Designing a minibinder for a Streptomyces lytic polysaccharide monooxygenase

A site built mostly from β-strands poses a double chemical problem: a binder must satisfy exposed backbone groups while fitting among aromatic, aliphatic and charged side chains. Here the site belongs to a lytic polysaccharide monooxygenase from an unclassified Streptomyces, and the binder has 74 residues.

Target sequence, possibly one domain of the enzyme: MAQAVDGDQWTCHHASSASPNDKGGRDSYVTHMNPDNGDRAGMTFTASSEKVLQWNDSKDNVDFYANFYSGTKIVLTWHWNMEGREKDKTYDFDRPEGQKVQLEVTHWQPSKGGCMDKGGVT

Starting binder: MIRFTPNRIQFTIPVKSDEAFERIREIVKEVFGKSDIQFLLERTPDGVTITVENDEFARAIMSDDLERRLEEAV

This is the structural model for those sequences.
Amino acid sequence: MAQAVDGDQWTCHHASSASPNDKGGRDSYVTHMNPDNGDRAGMTFTASSEKVLQWNDSKDNVDFYANFYSGTKIVLTWHWNMEGREKDKTYDFDRPEGQKVQLEVTHWQPSKGGCMDKGGVT
Amino acid sequence: MIRFTPNRIQFTIPVKSDEAFERIREIVKEVFGKSDIQFLLERTPDGVTITVENDEFARAIMSDDLERRLEEAV
Repeated sequence: MAQAVDGDQWTCHHASSASPNDKGGRDSYVTHMNPDNGDRAGMTFTASSEKVLQWNDSKDNVDFYANFYSGTKIVLTWHWNMEGREKDKTYDFDRPEGQKVQLEVTHWQPSKGGCMDKGGVT
Repeated sequence: MIRFTPNRIQFTIPVKSDEAFERIREIVKEVFGKSDIQFLLERTPDGVTITVENDEFARAIMSDDLERRLEEAV
């Protein structure tokens, strides 16, 4: 178990795993969470549908990025900002198979850091 | 498919190198990525296509200076 961090430091939770319904695809998520007050924001990538869900259950303005790679090179960068507690949004991407997907959540206040997962695959 | 509002601004810059693409990506992130301006940047064989959510703030910062900076990055 990870040791708890005091104060307004946010913790990063992320993972990726093989998608059972999309050969070669990998699903991915990030959740950035303030353990002191329960504020949190995150993203998921679902390979079978190529959808990115983003959500912000915090008082912060939060920036979301999705980067798609062909090999080691970024071929698409997508950005969306959500105001605090704004309604969830889902975006459909139409990408070639086999592109790596990086999800990232950051805050306007740089001291809060961010959370990233690089394990998604279309 | 990504769906912007019908009022989006979209433009394409000819780019022939990975280095130029990365310079353009950094400028786009600098100008739009630290505001509540939504954007998509896509590398194509003929260049880079930049789509920005069309609103008054996005139009105001798409100045002659920004266009010049993007052209110099090519």

All structures and outcomes here are computed, so they are plausible estimates rather than measurements. Substitutions are always in the binder, and each candidate is made from, and compared with, the best design so far.

Q: Binder Phe4 grazes target Trp80, Phe32 grazes target His79, and Val15 has no steady contact. What does F4Y/V15I/F32L do?

A: The ranking is essentially unchanged, and the starting design stays. Leu32 still grazes target His79, while Tyr4 and Ile15 make no lasting contact. These conservative changes probably sit too far out to matter.

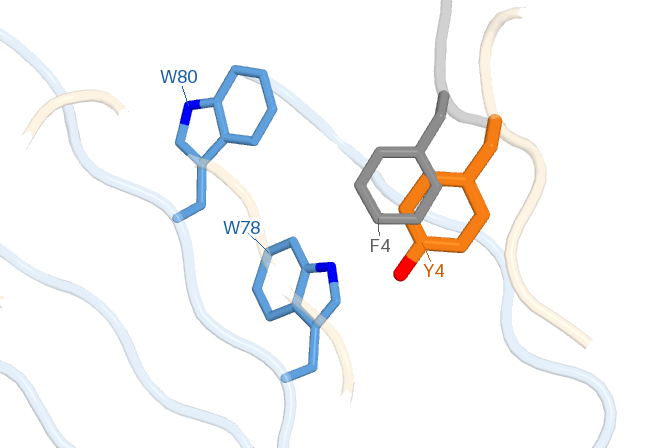
F4Y beside target Trp78 and Trp80, with the old side chain gray, the new one orange and target residues blue. Each close-up shows one of several predicted models, with close polar atoms joined by dashes; the text follows the consensus of the predictions, so the two can differ.

Q: Binder Ile2 rests on target Phe93, the Gly33 backbone hydrogen-bonds to target Tyr65 and His79, and Ser35 skims the surface nearby. How does I2W/G33H/S35Y fare?

A: It ranks far worse, and no reliable binding arrangement emerges. Three larger side chains may crowd the interface, though none can be blamed alone.

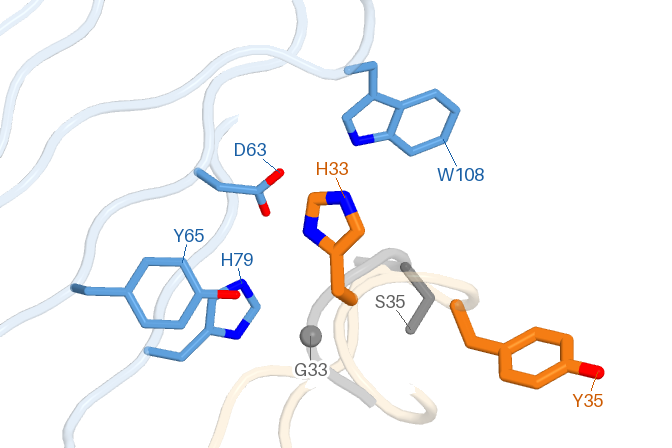
G33H/S35Y with target Asp63, Tyr65, His79 and Trp108.

Q: Binder Glu22 brushes target Ile74, Gln38 contacts target Trp80 and Asn81, and Glu42 touches target Leu76 and forms a salt bridge with target Arg95. What follows from E22L/Q38F/E42Y?

A: Predicted binding is far weaker, and the binder cannot be placed with confidence. Losing the salt bridge is one plausible contributor.

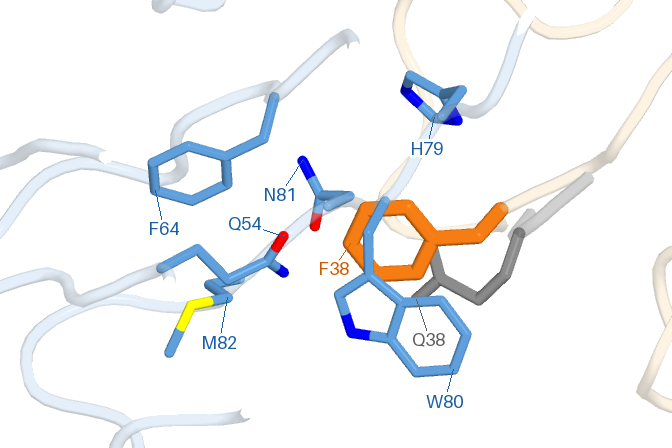
Q38F overlaid on the earlier design's pose, near target His79, Trp80 and Asn81.

Q: Ser35, ending the binder's first helix, lightly touches target Asp63, His79, Asn81 and Trp108. What about S35N?

A: This candidate ranks better, and S35N is carried forward. Asn35 has no steady contact, but binder Ile2 and Phe4 now meet target Trp78, while binder Asp36 nears the like-charged target Asp63. The benefit is presumably indirect.

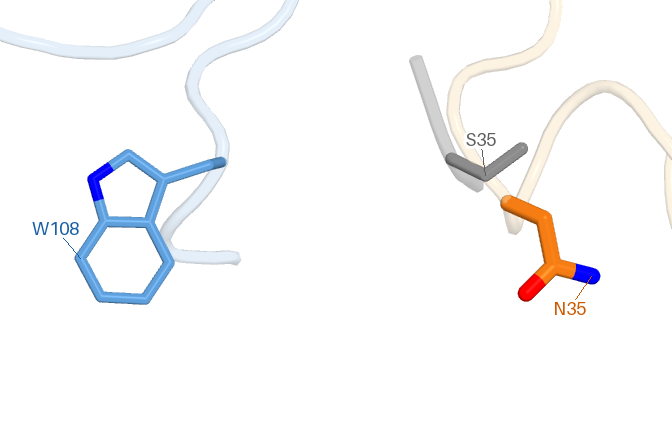
S35N beside target Trp108.

Q: Binder Gly33 now skims target Asp63, Tyr65 and His79. In the following loop, Asp36 and Gln38 hydrogen-bond to target Asn81, and Gln38 lies against target Trp80. What does G33A/D36G/Q38P do?

A: The modelled interaction holds about level, so these are not adopted. Ala33 presses on target Tyr65 and His79, Pro38 keeps the Trp80 contact, and Gly36 removes the like-charge pairing. Lost hydrogen bonds, including one from binder Ile37 to target His79, may offset those gains.

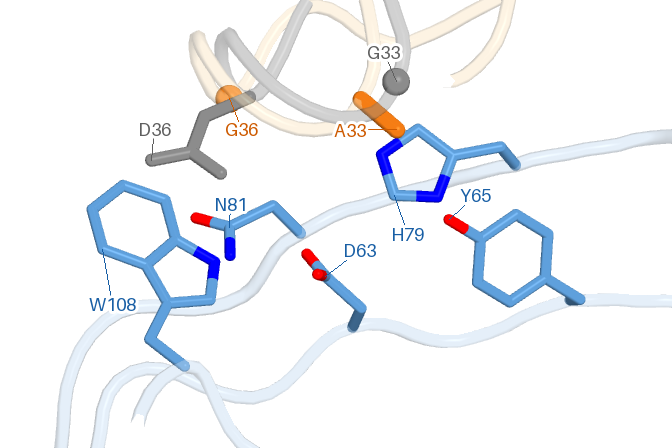
G33A/D36G with target Asp63, Tyr65, His79 and Asn81.

Q: Asp18, in the binder's first helix, forms a salt bridge with target Lys73. How does D18P fare?

A: It is predicted to bind more weakly. Pro18 makes no steady contact, and target Lys73 now sits near binder Arg43, so an attraction seems to give way to a repulsion.

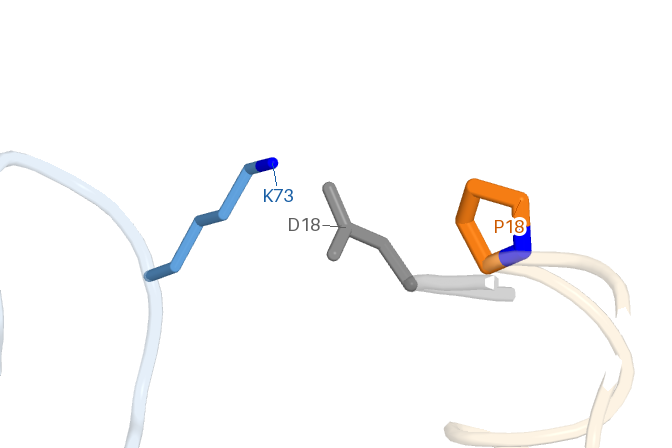
D18P beside target Lys73.

Q: Binder Met1 shares a backbone hydrogen bond with target Asp92, Asp36 sits by target Asp63 and Asn81, and Gln38 contacts target Trp80 and Asn81. What does M1N/D36G/Q38P do?

A: The modelled interaction gets much stronger, and all three are kept. Asn1 hydrogen-bonds to target Thr90. Binder Ile2 leaves target Trp78 and Phe93 for Trp80 and Lys89, and pairs its backbone with target Thr90. Pro38 rests on target Trp80, while Gly36 makes only glancing contacts. Since D36G/Q38P is neutral alongside G33A, the rearranged N-terminus probably matters, although M1N is never tested alone.

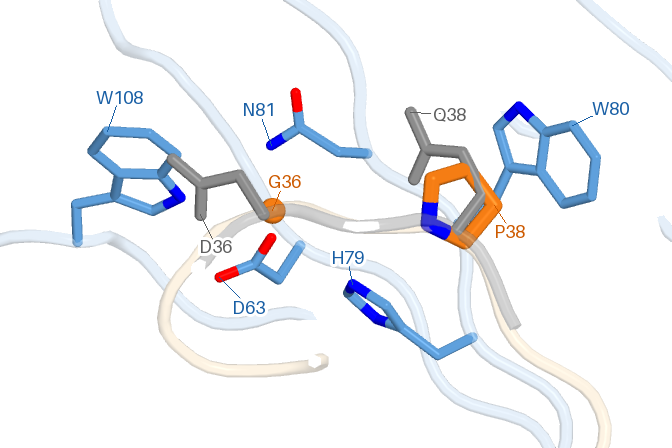
D36G/Q38P with target Asp63, His79, Trp80 and Asn81.

Q: Glu53, in a binder loop, only grazes target Trp80. What happens with E53S?

A: The candidate ranks far worse. Ser53 has no lasting contact, binder Asn1 loses target Thr90, and binder Ile2 loses target Trp80 and Lys89. Glu53 may help hold the N-terminus in place.

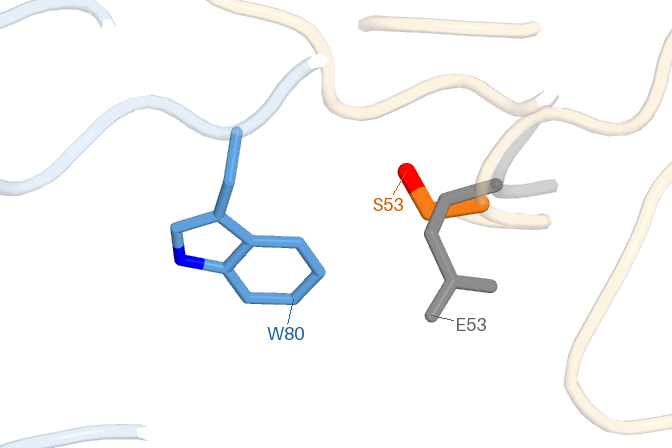
E53S beside target Trp80.

Q: Binder Phe32 and Gly33 both skim target His79, and Leu41, in the second strand, pairs its backbone with target Thr77. What about F32L/G33A/L41V?

A: Predicted binding hardly moves, and the best design so far stands. Val41 keeps the backbone pairing and Leu32 has no steady contact. Ala33 gains packing against target Tyr65 and His79, perhaps cancelled by binder Phe39 losing target Tyr65 and Thr77.

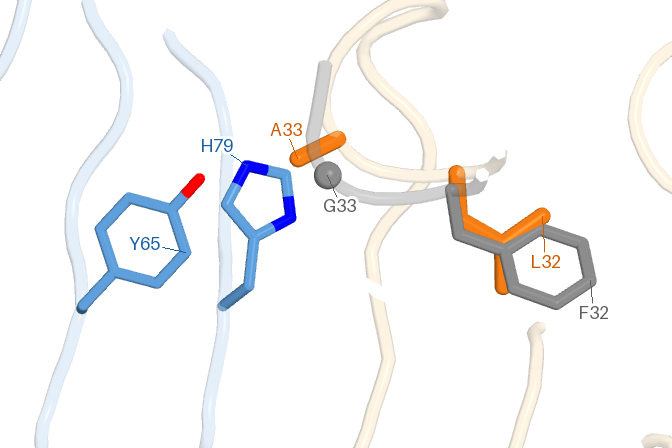
F32L/G33A with target Tyr65 and His79.

Q: Binder Glu22 brushes target Ile74, Gly33 lies near target Asp63, and Phe39 covers target Tyr65, Thr77 and His79. How does E22Q/G33D/F39Y fare?

A: The modelled interaction gets much weaker. Gln22 still brushes target Ile74, and Asp33 hydrogen-bonds to target Tyr65, but Tyr39 retains only target His79. Lost packing and a new negative charge near target Asp63 could outweigh the added bond.

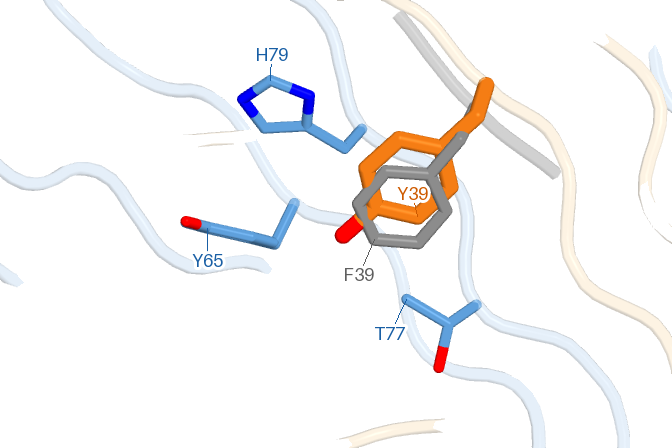
F39Y with target Tyr65, Thr77 and His79.

Q: Leu40, on the binder's second strand, nestles against target Leu76 and Trp78. What does L40E do?

A: It ranks worse. Glu40 keeps target Leu76 but loses Trp78, and a carboxylate is probably costly to strip of water on this nonpolar patch.

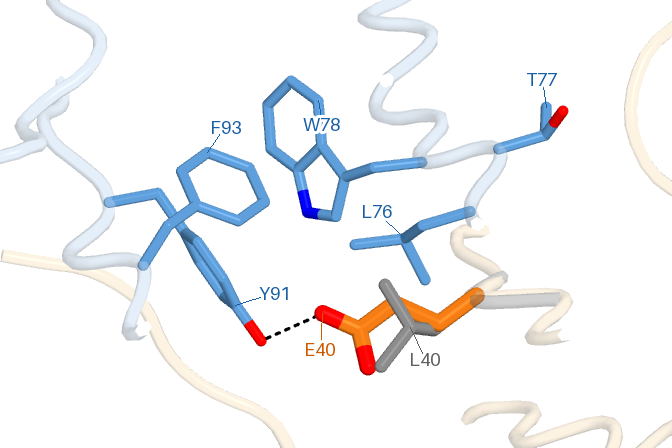
L40E with target Leu76, Trp78, Tyr91 and Phe93.

Q: Binder Arg25 lies across target Ile74 and Thr77, Gly33 skims target Tyr65, and Phe39 covers target Tyr65, Thr77 and His79. What follows from R25N/G33S/F39Y?

A: Much weaker binding is predicted, with no dependable placement of the binder. Asn25 may be too short to replace arginine's packing. F39Y appears in a second large setback, which is suggestive, but both candidates also replace Gly33.

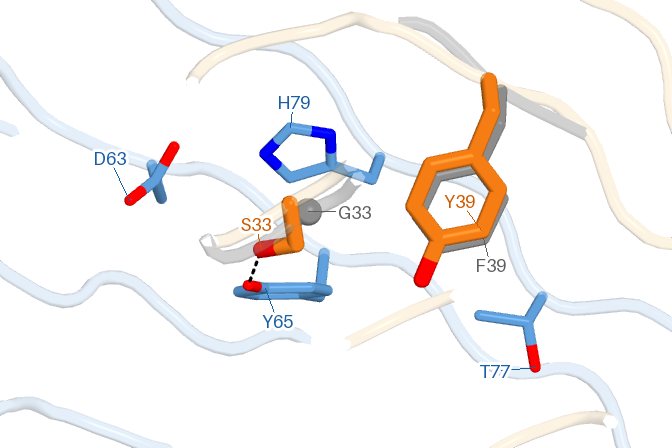
G33S/F39Y with target Asp63, Tyr65, Thr77 and His79.

Q: Binder Phe21 rests on target Ile74, Lys34 brushes target Tyr65 and Trp108, and Glu53 grazes target Trp80. What about F21Y/K34L/E53T?

A: This ranks far worse. Tyr21 hydrogen-bonds to the backbone of target Ile74, while Leu34 and Thr53 have no steady contacts. The binder's N-terminus loses its hold on target Thr90 and Trp80, echoing E53S and suggesting that the loss of Glu53 contributes.

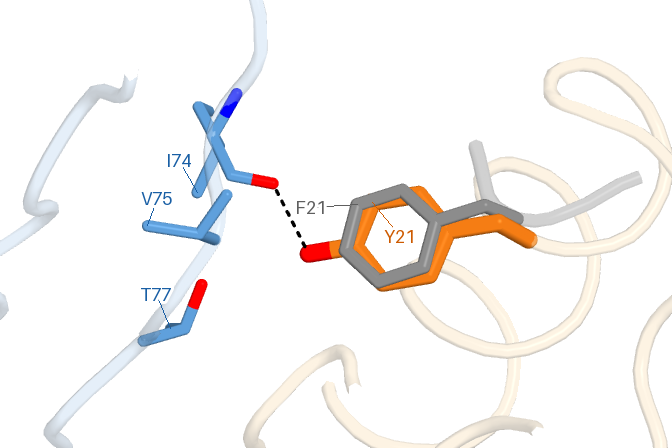
F21Y with target Ile74, Val75 and Thr77.

Q: Binder Arg43 lies against target Val75, and their backbones pair. How does R43Q fare?

A: It is predicted to bind more weakly. Gln43 keeps both interactions, and others appear elsewhere, so the contacts do not explain the result.

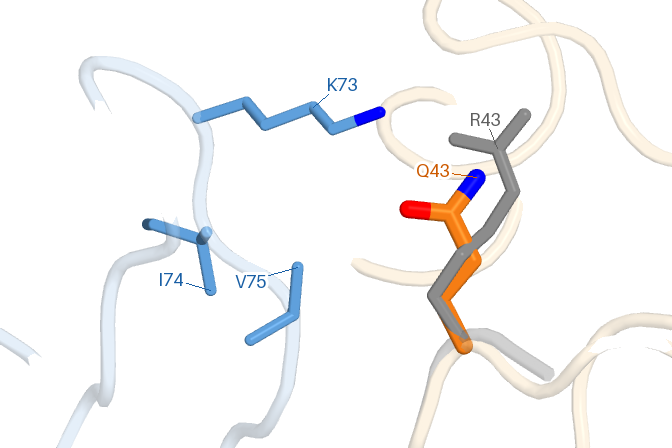
R43Q with target Lys73, Ile74 and Val75.

Q: On the binder's first helix, Glu26 has no steady contact and Lys29 leans on target Tyr65. On its second strand, Leu41 pairs with target Thr77. What does E26R/K29I/L41V do?

A: The modelled interaction gets stronger, and all three are carried forward. Val41 adds packing against target Thr77, Ile29 skims target Tyr65 and Thr77, and Arg26 has no lasting contact. Binder Phe21 gains target Val75 and Ile37 hydrogen-bonds to target His79, though Leu40 loses target Trp78. Valine suits strands, but L41V also appears in a neutral candidate, so the benefit may depend on the helix substitutions.

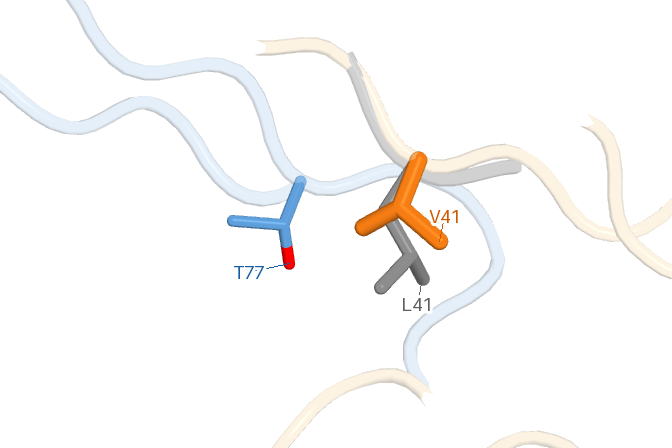
L41V beside target Thr77.

Q: Binder Asn1 hydrogen-bonds to target Thr90 and Asp92, Phe4 contacts target Trp80 and Tyr91, and Pro38 rests on the same tryptophan. What happens with N1H/F4L/P38Y?

A: The candidate ranks worse. Tyr38 still meets target Trp80, but His1 and Leu4 make no steady contacts, and binder Ile2 loses target Lys89 and Thr90. A loosened N-terminus is the likely cause.

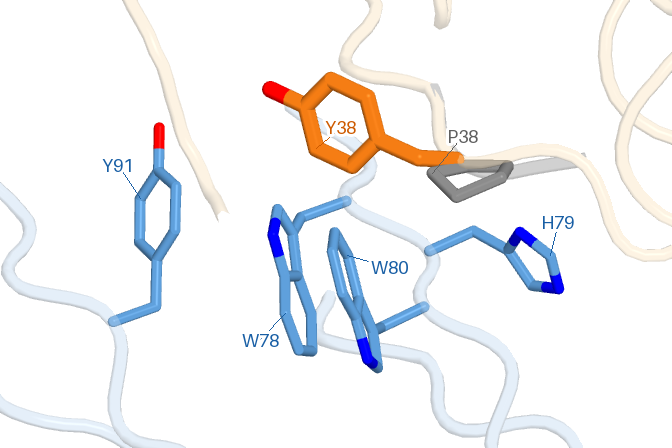
P38Y with target Trp78, His79, Trp80 and Tyr91.

The best design overall carries M1N/E26R/K29I/S35N/D36G/Q38P/L41V. It ranks far better than the start, and its interface is predicted with confidence.

Final binder: NIRFTPNRIQFTIPVKSDEAFERIRRIVIEVFGKNGIPFLVERTPDGVTITVENDEFARAIMSDDLERRLEEAV

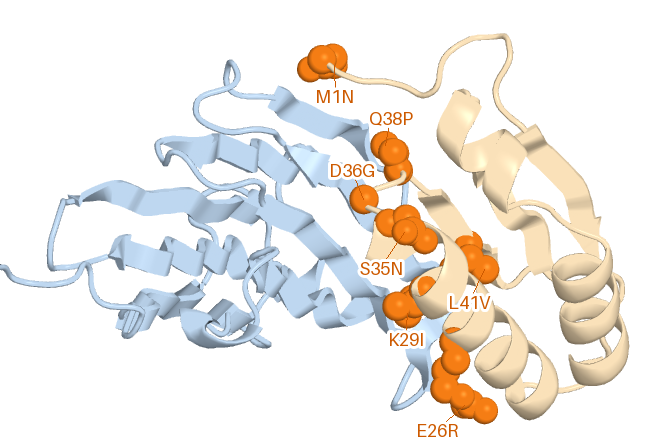
The final complex, with the target pale blue, the binder pale orange and side chains that differ from the start as orange spheres.

The predictions favor a binder strand whose positions 39, 41 and 43 pair with the backbone of target His79, Thr77 and Val75. They prefer nonpolar side chains at 39 to 41, here phenylalanine, leucine and valine, and arginine over glutamine at 43. Binder Phe21 and the long Arg25 cover target Ile74, while acidic Asp18 and Glu42 meet target Lys73 and Arg95. Nonpolar Ile2, Phe4 and Pro38 gather around target Trp80, and polar Asn1 bonds to target Thr90 and Asp92, with the N-terminus apparently supported by binder Glu53.

The predictions disfavor proline at binder position 18, an acid at 40 and replacing Glu53 with a small hydroxyl side chain. Less certainly, because the evidence comes from combined substitutions, they also disfavor tyrosine at 39 and polar or bulky residues at 33.